# Designing a minibinder for a cupin domain

The target is a cupin type-2 domain-containing protein from Acidobacteriota, possibly just one domain of it. The site is a largely hydrophobic surface of β-strands, bordered by loops and charged residues.

Target sequence: MRREGHWLKDGRISETLVKYSDFRIVLILMQAGTLMQEHKADARISIHGLSGRLMVQLPEKTVELSAGDLLVLEKCLPHDVKAVEDSAFLLSISWPHGDGQEA

The starting binder has 68 residues, with three helices and two strands: SVRLYFLLLFASGSITARENARMLALIYDAARRQGPSPAAVRLIARERRRYARLVREGRDRRFRVIVV

Predicted structure:
């Protein structure tokens, strides 16, 4: 029920759920067929599927991520996320030079 | 903490329904202190309950942890 007029132009809604100086968790909802492009980040990233199905394109392979699966990416690894069907996932971002404590 | 729990999951190679439920509970607790939308909180709680149900039904299956 995430279609009630809140979809962005590109078929994606995002909301930061947890935010610390060195760590963030973002809830992302994507309509079927939507592509989220992320070429590189100086951060450790994980993608945790909640519902639907995602194809994560990496430089040398594509990973299908289903609900309950967790994909962990090393720093600076380019990745694109495509929703095969209406999907929800959690994106966690951890920076290597974090110096903050949890609030 | 939610950050420490993610680090422990990196080491395991798989994640069970029980571990999925616990991760979502930690995220729920951290998120509700930061003023998230009610819809986001409900989605997280619903998914946590789904995994908790699998555990109660004796279906504590494993899901993939993929590290690249």
């Amino acid at each position: 029920m995430r279609r009630e007029g809140h979809w962005l132009k590109d078929g994606r809604i995002s909301e930061t759920l947890v935010k610390y100086s060195d760590f963030r968790i973002v809830l992302i909802l994507m309509q079927a067929g939507t592509l989220m492009q992320e070429h590189k980040a100086d951060a450790r990233i994980s993608i945790h599927g909640l519902s639907g199905r995602l194809m994560v394109q990496l430089p040398e392979k594509t990973v299908e991520l289903s609900a309950g699966d967790l994909l962990v990416l090393e720093k600076c690894l380019p990745h694109d996320v495509k929703a095969v069907e209406d999907s929800a996932f959690l994106l966690s971002i951890s920076w290597p030079h974090g110096d903050g404590q949890e609030a | 903490s939610v950050r420490l729990y993610f680090l422990l999951l990196f080491a395991s190679g798989s994640i069970t329904a029980r571990e999925n439920a616990r991760m979502l509970a930690l995220i729920y607790d951290a998120a509700r202190r930061q003023g998230p939308s009610p819809a986001a909180v409900r989605l997280i709680a619903r998914e946590r309950r789904r995994y908790a149900r699998l555990v109660r039904e004796g279906r504590d299956r494993r899901f993939r942890v993929i590290v690249v």

All structures and binding changes here are computed predictions, and none has been observed in an experiment. A script chooses the mutations, always in the binder, and each variant is built on and compared with the running best, initially the starting design.

## The terminal strand and first helix

Would Q34E, Y51N and V68A together be predicted to mature affinity? No, they erode predicted affinity. At the end of the binder's terminal strand, V68 nestles among target L58, K61, L71, L73 and L77. Alanine keeps the backbone hydrogen bonds but is too short for that packing. Q34 in the second helix and Y51 in the third also lose hydrogen bonds to the target backbone, so the cost may be shared.

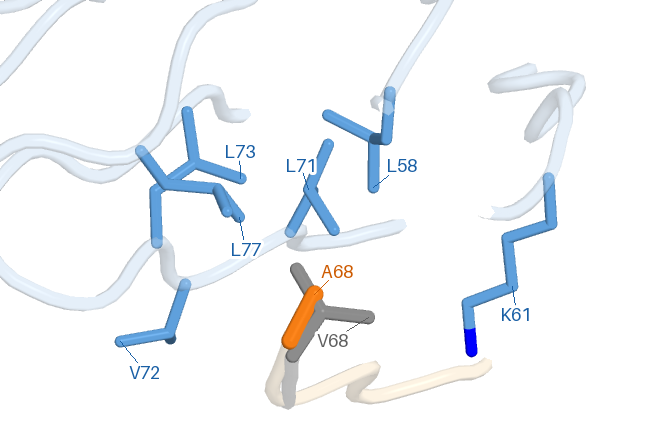
V68A beside target L58, L71, L73 and L77, with the old side chain gray, the new one orange and target residues blue. Throughout, dashed lines are the polar contacts of just the one model drawn; only those that persist from model to model count as bonds in the text.

Is the E47Q, R64H, I66L variant a tighter or looser binder than the running best? Neither; predicted affinity is about the same. Histidine gives up the salt bridge to target D69, while leucine adds a contact with V63 of the target, and glutamine still touches target L50. The strand's backbone pairing with target L70 and V72 survives, which may explain the tolerance.

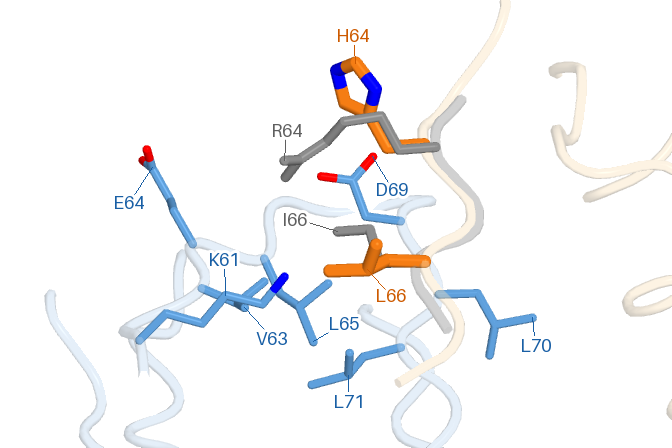
I66L and R64H near target V63, D69, L70 and L71.

If R3L, F6L and V67R were made, would modelled binding suffer? No, it would hold steady. In the first helix, position 3 trades a salt bridge with target D22 for contact with target F23, which the binder's L6 also reaches. Arginine at 67 only grazes target V72. The salt bridge looks dispensable, perhaps because exposed charges are already well solvated by water.

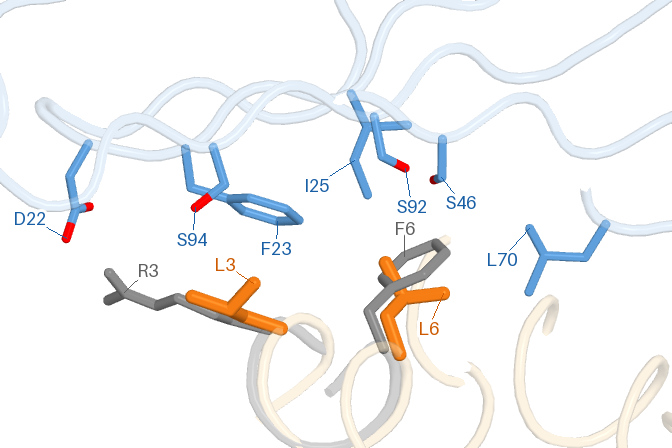
F6L and R3L near target D22 and F23.

## Around the target's G68 turn

Does combining Q34V, Y51H and F63H improve predicted binding, or is it a liability? It is a serious liability, and the model cannot place the binder reliably. Originally, binder Y51 and F63 both lie against target G68, whose lack of a side chain lets rings approach the backbone. Smaller, more polar histidines may cover it poorly, but without a dependable structure the cause stays open.

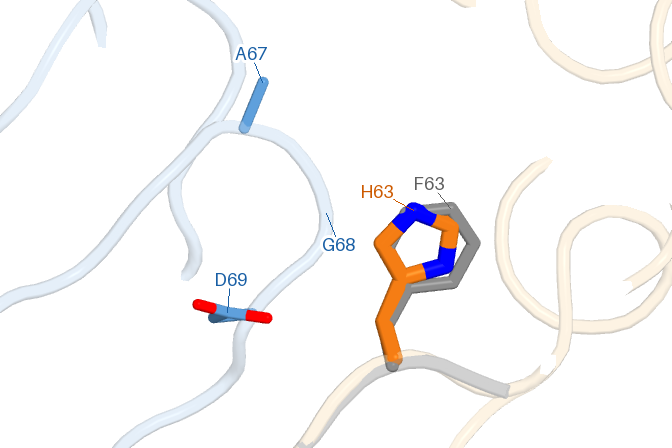
F63H by target A67, G68 and D69.

True or false: the F10Y, S37A, Y51T, V67M variant is predicted to outperform the running best. False, it falls far short. Tyrosine at 10 gains a hydrogen bond to target S46, and methionine keeps contact with target V72. However, alanine lacks the hydroxyl that bonds to target E15, and threonine at 51 no longer reaches target G68. Those losses plausibly outweigh the gain.

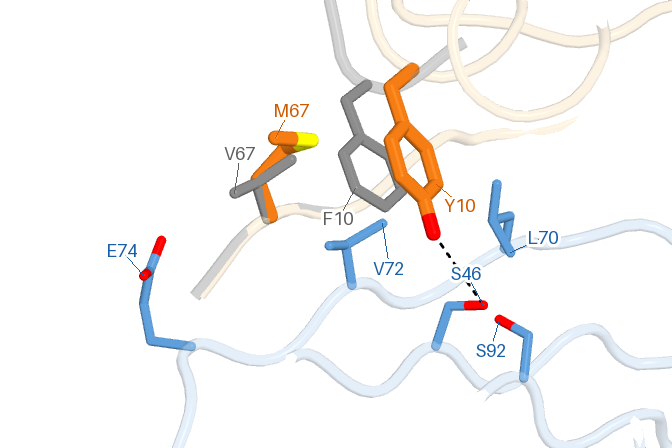
F10Y and V67M near target S46, L70 and V72.

Do R3H, F6H, A31P and F63Y improve or worsen modelled binding? They worsen it greatly, leaving no trustworthy arrangement of the complex. Binder A31 sits in the second helix against target L17. Proline lacks the backbone NH that a helix uses for hydrogen bonding, making it a suspect, though the other mutations cannot be cleared.

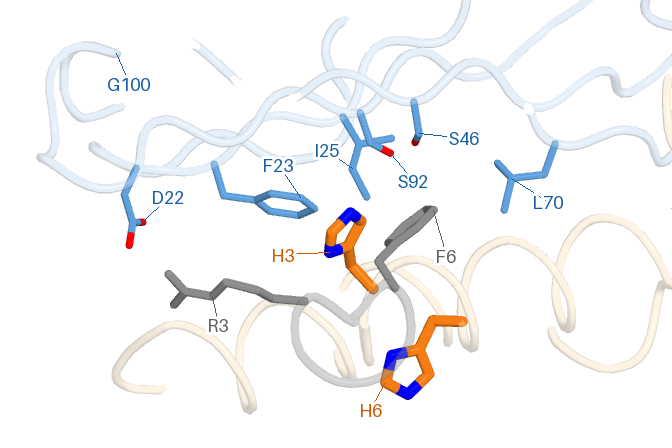
R3H and F6H near target D22, F23 and I25.

Would Q34V, S37Y, F63N and V68I count as affinity maturation in the model? No, predicted affinity drops sharply. Asparagine at 63 makes new hydrogen bonds to target A67 and D69, but positions 34 and 37 lose theirs to target K19 and E15. Isoleucine at 68, although larger than valine, loses touch with target L73 and L77, suggesting that shape matters there as well as hydrophobicity.

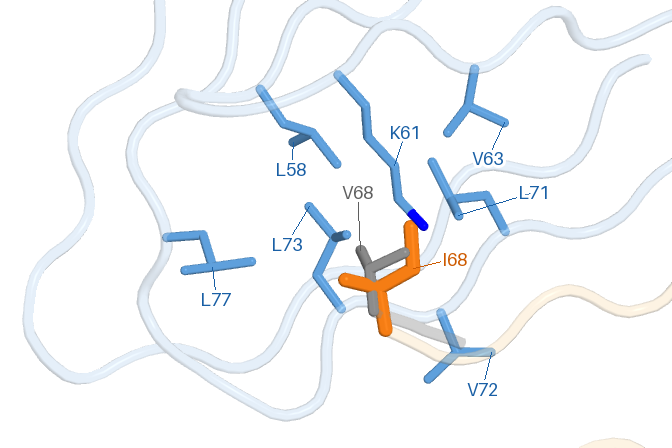
V68I among target L58, K61, L71, L73 and L77.

## The helices over the target's sheet

Does the N20Y, M23H, A31I variant bind more tightly or more loosely than the running best in the model? Far more loosely, with no reliable placement. In the running best, binder N20 hydrogen-bonds to target H48 and the G68 backbone, while binder M23 rests against that same histidine. Tyrosine is unlikely to reproduce the small amide's geometry, and isoleucine at 31 may crowd target L17.

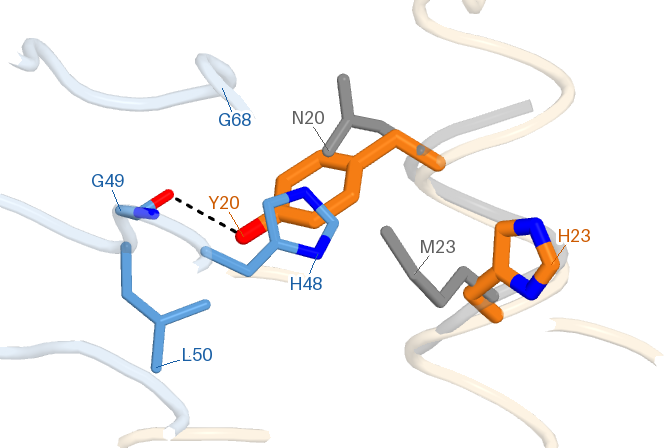
N20Y and M23H near target H48, L50 and G68.

Would predicted binding suffer with F6V, L24F and I44V? Yes, it would. Phenylalanine at 24 extends its reach from target L50 to H48 and L90, but the valines lose firm contact with target F23, L17 and L90. Binder N20 and Y51 also stop nestling against target G68, so the larger ring may be shifting the helices.

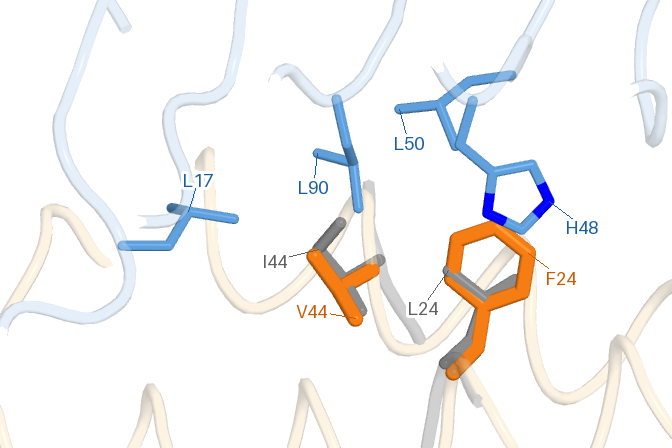
L24F and I44V near target L17, H48, L50 and L90.

Are R3E, Q34L, P36V and R50L a predicted improvement or a liability? They are a large liability, and the bound position becomes uncertain. Glutamate replaces an arginine that paired with target D22, inviting repulsion. The leucines cannot supply the side-chain hydrogen bonds that binder Q34 and R50 offered the target backbone. Which matters most is unresolved.

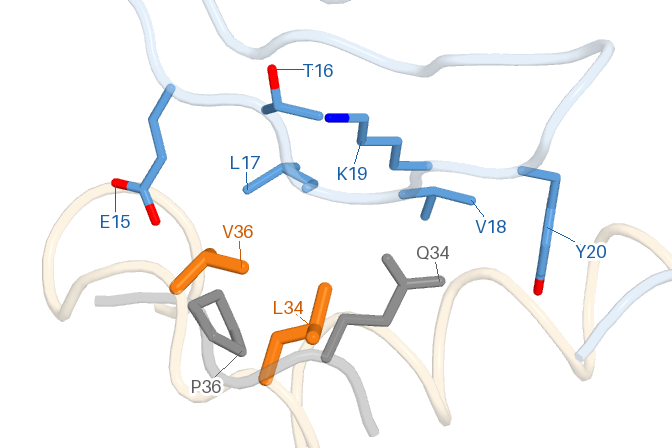
Q34L and P36V near target E15, L17, V18 and K19, with the variant laid onto the earlier design's pose.

True or false: the R3L, F6S, A39R variant is expected to outperform the running best. True, it is predicted to bind better and becomes the running best. In the third helix, A39 made no lasting contact, whereas arginine reaches target L29, probably using the hydrocarbon part of its long side chain. Positions 3 and 6 let go of target D22 and F23, so those contacts appear inessential. The new reach may explain the gain, but no variant tests A39R alone.

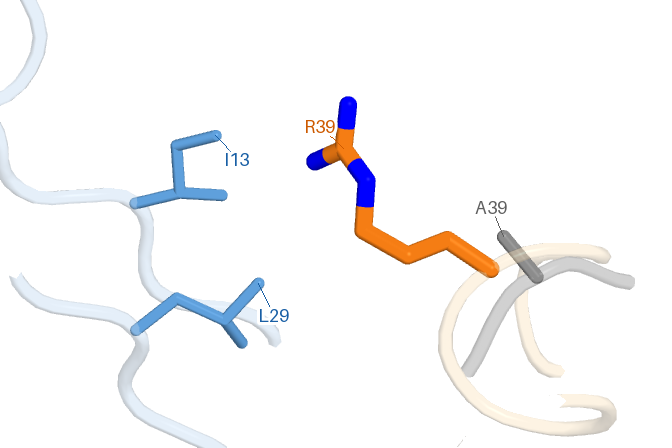
A39R beside target I13 and L29.

## The loop and the strand's entry

Can you tell whether P36A, E47F, F63Y and R64Y improve or worsen predicted binding? They look neutral together, and the running best stays. Alanine in the binder's loop meets target L17, and phenylalanine at 47 adds target A88. Tyrosine at 63 preserves contact with target A67 and G68, and the strand stays paired at 64. Binder V68 loses some packing, perhaps offsetting the gains.

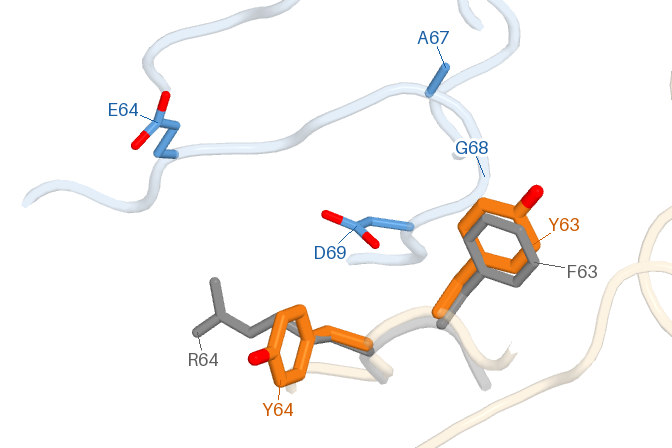
R64Y and F63Y near target E64, A67, G68 and D69.

Would P36R, F63A and V65M mature affinity in the model? No, they erode predicted affinity severely. Arginine gains contact with target T16 and L17, and methionine still meets target L70. But alanine at 63 loses target A67, binder N20 comes away from target G68, and binder S37 loses its backbone bond to target E15. Removing the ring may unsettle the region around the turn.

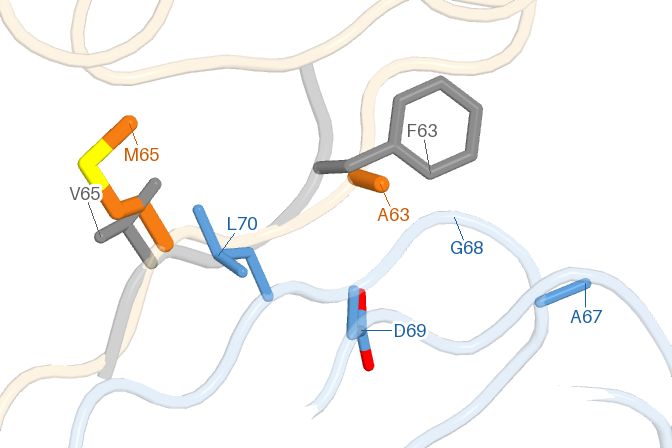
F63A and V65M by target A67, G68, D69 and L70.

## The helical faces and their rim

Is the M23L, L24I, A31Q, L43Y variant predicted to be tighter or looser than the running best? Much looser, and the model finds no convincing way to dock it. The original residues meet target H48, L50, L17 and L27, respectively. Larger, more polar side chains at 31 and 43 may fit this hydrophobic surface poorly, though neither is tested separately.

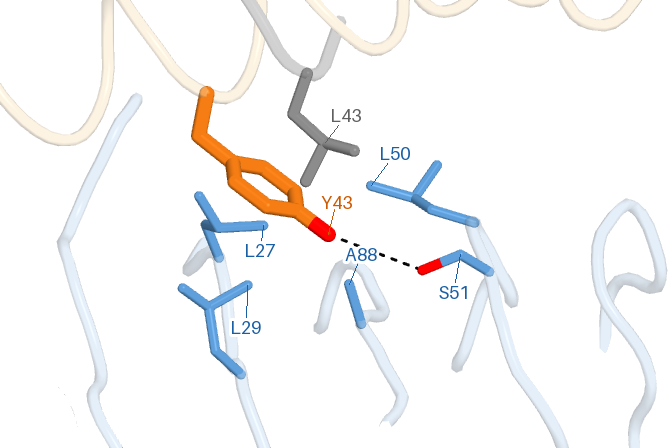
L43Y near target L27, L29 and L50.

If F10M, M23F, I27V and E47N were made, would computed binding suffer? No, it would improve, and this variant becomes the running best. Binder F23 keeps contact with target H48 and adds L90, while flexible methionine settles against target V72, which F10 had been only brushing. Valine at 27 loosens its hold on target I25, and asparagine stays against target L50. A larger residue at 23 with a smaller one a helical turn away may fit the sheet better, but the credit belongs to the whole set.

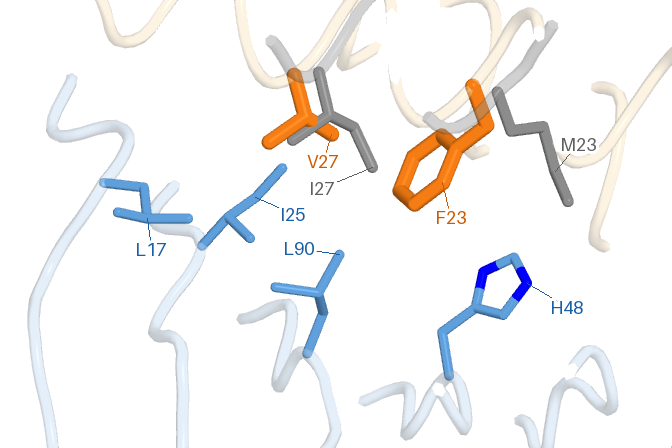
I27V and M23F near target L17, I25, H48 and L90.

Do N20L, A25G, N47T and F63Y help predicted binding, or are they a liability? They are a liability. Leucine at 20 still touches target H48 and G68 but cannot hydrogen-bond to either. Glycine at 25 makes no steady contact and may weaken the helix. Positions 47 and 63 keep their contacts, making the first two mutations likelier causes.

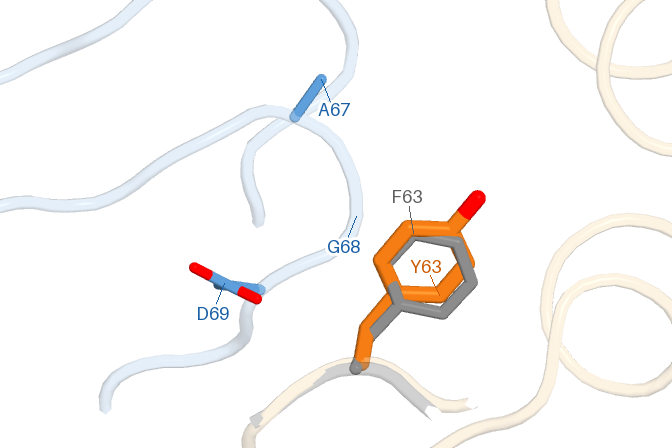
F63Y beside target A67, G68 and D69.

True or false: the L7R, R39W, F63Y variant would outperform the running best in the model. False, the two roughly tie, and the running best stays. Arginine at 7 gains a salt bridge with target D99. Tryptophan at 39 leaves target I13 and L29 for the target's R3, and tyrosine again matches phenylalanine's contacts. Gains and losses may cancel.

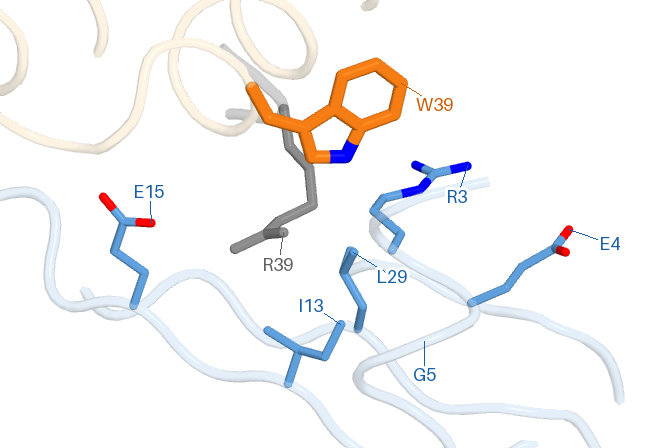
R39W near target R3, I13, E15 and L29.

## What the target asks of a binder

The overall best design carries R3L, F6S and A39R together with F10M, M23F, I27V and E47N. Its modelled interface is confident, and it is predicted to bind better than the start.

Final sequence: SVLLYSLLLMASGSITARENARFLALVYDAARRQGPSPRAVRLIARNRRRYARLVREGRDRRFRVIVV

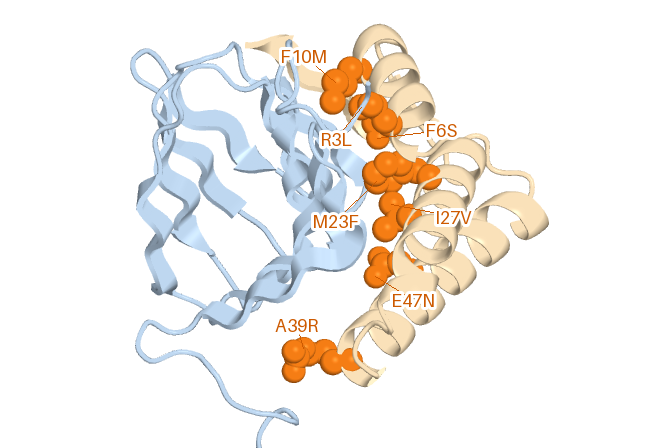
The final complex, with the target pale blue, the binder pale orange and side chains that differ from the start shown as orange spheres.

The predictions favor a terminal strand whose backbone, at binder positions 64, 66 and 68, pairs with the target's L70 to E74 edge. Side chains at 64, 66 and 67 can vary, while valine suits the hydrophobic cluster around position 68. Phenylalanine or tyrosine at 63 covers target A67 and G68.

Across the sheet, they favor hydrophobic contact from binder M10, F23, L24 and L43, a small alanine at 31, and a long side chain at 39. Asparagine at 20 and serine at 37 supply well-placed hydrogen bonds. Q34 and Y51 are also worth keeping, since every variant replacing them fares worse, although neither has a steady contact in the final model.

The predictions argue against bulk or proline at 31, a smaller side chain at 63, and losing the hydrogen-bonding groups at 20 and 37. The binder's salt bridges to target D22 and D69 appear optional. Because mutations always come in groups, each preference remains an inference.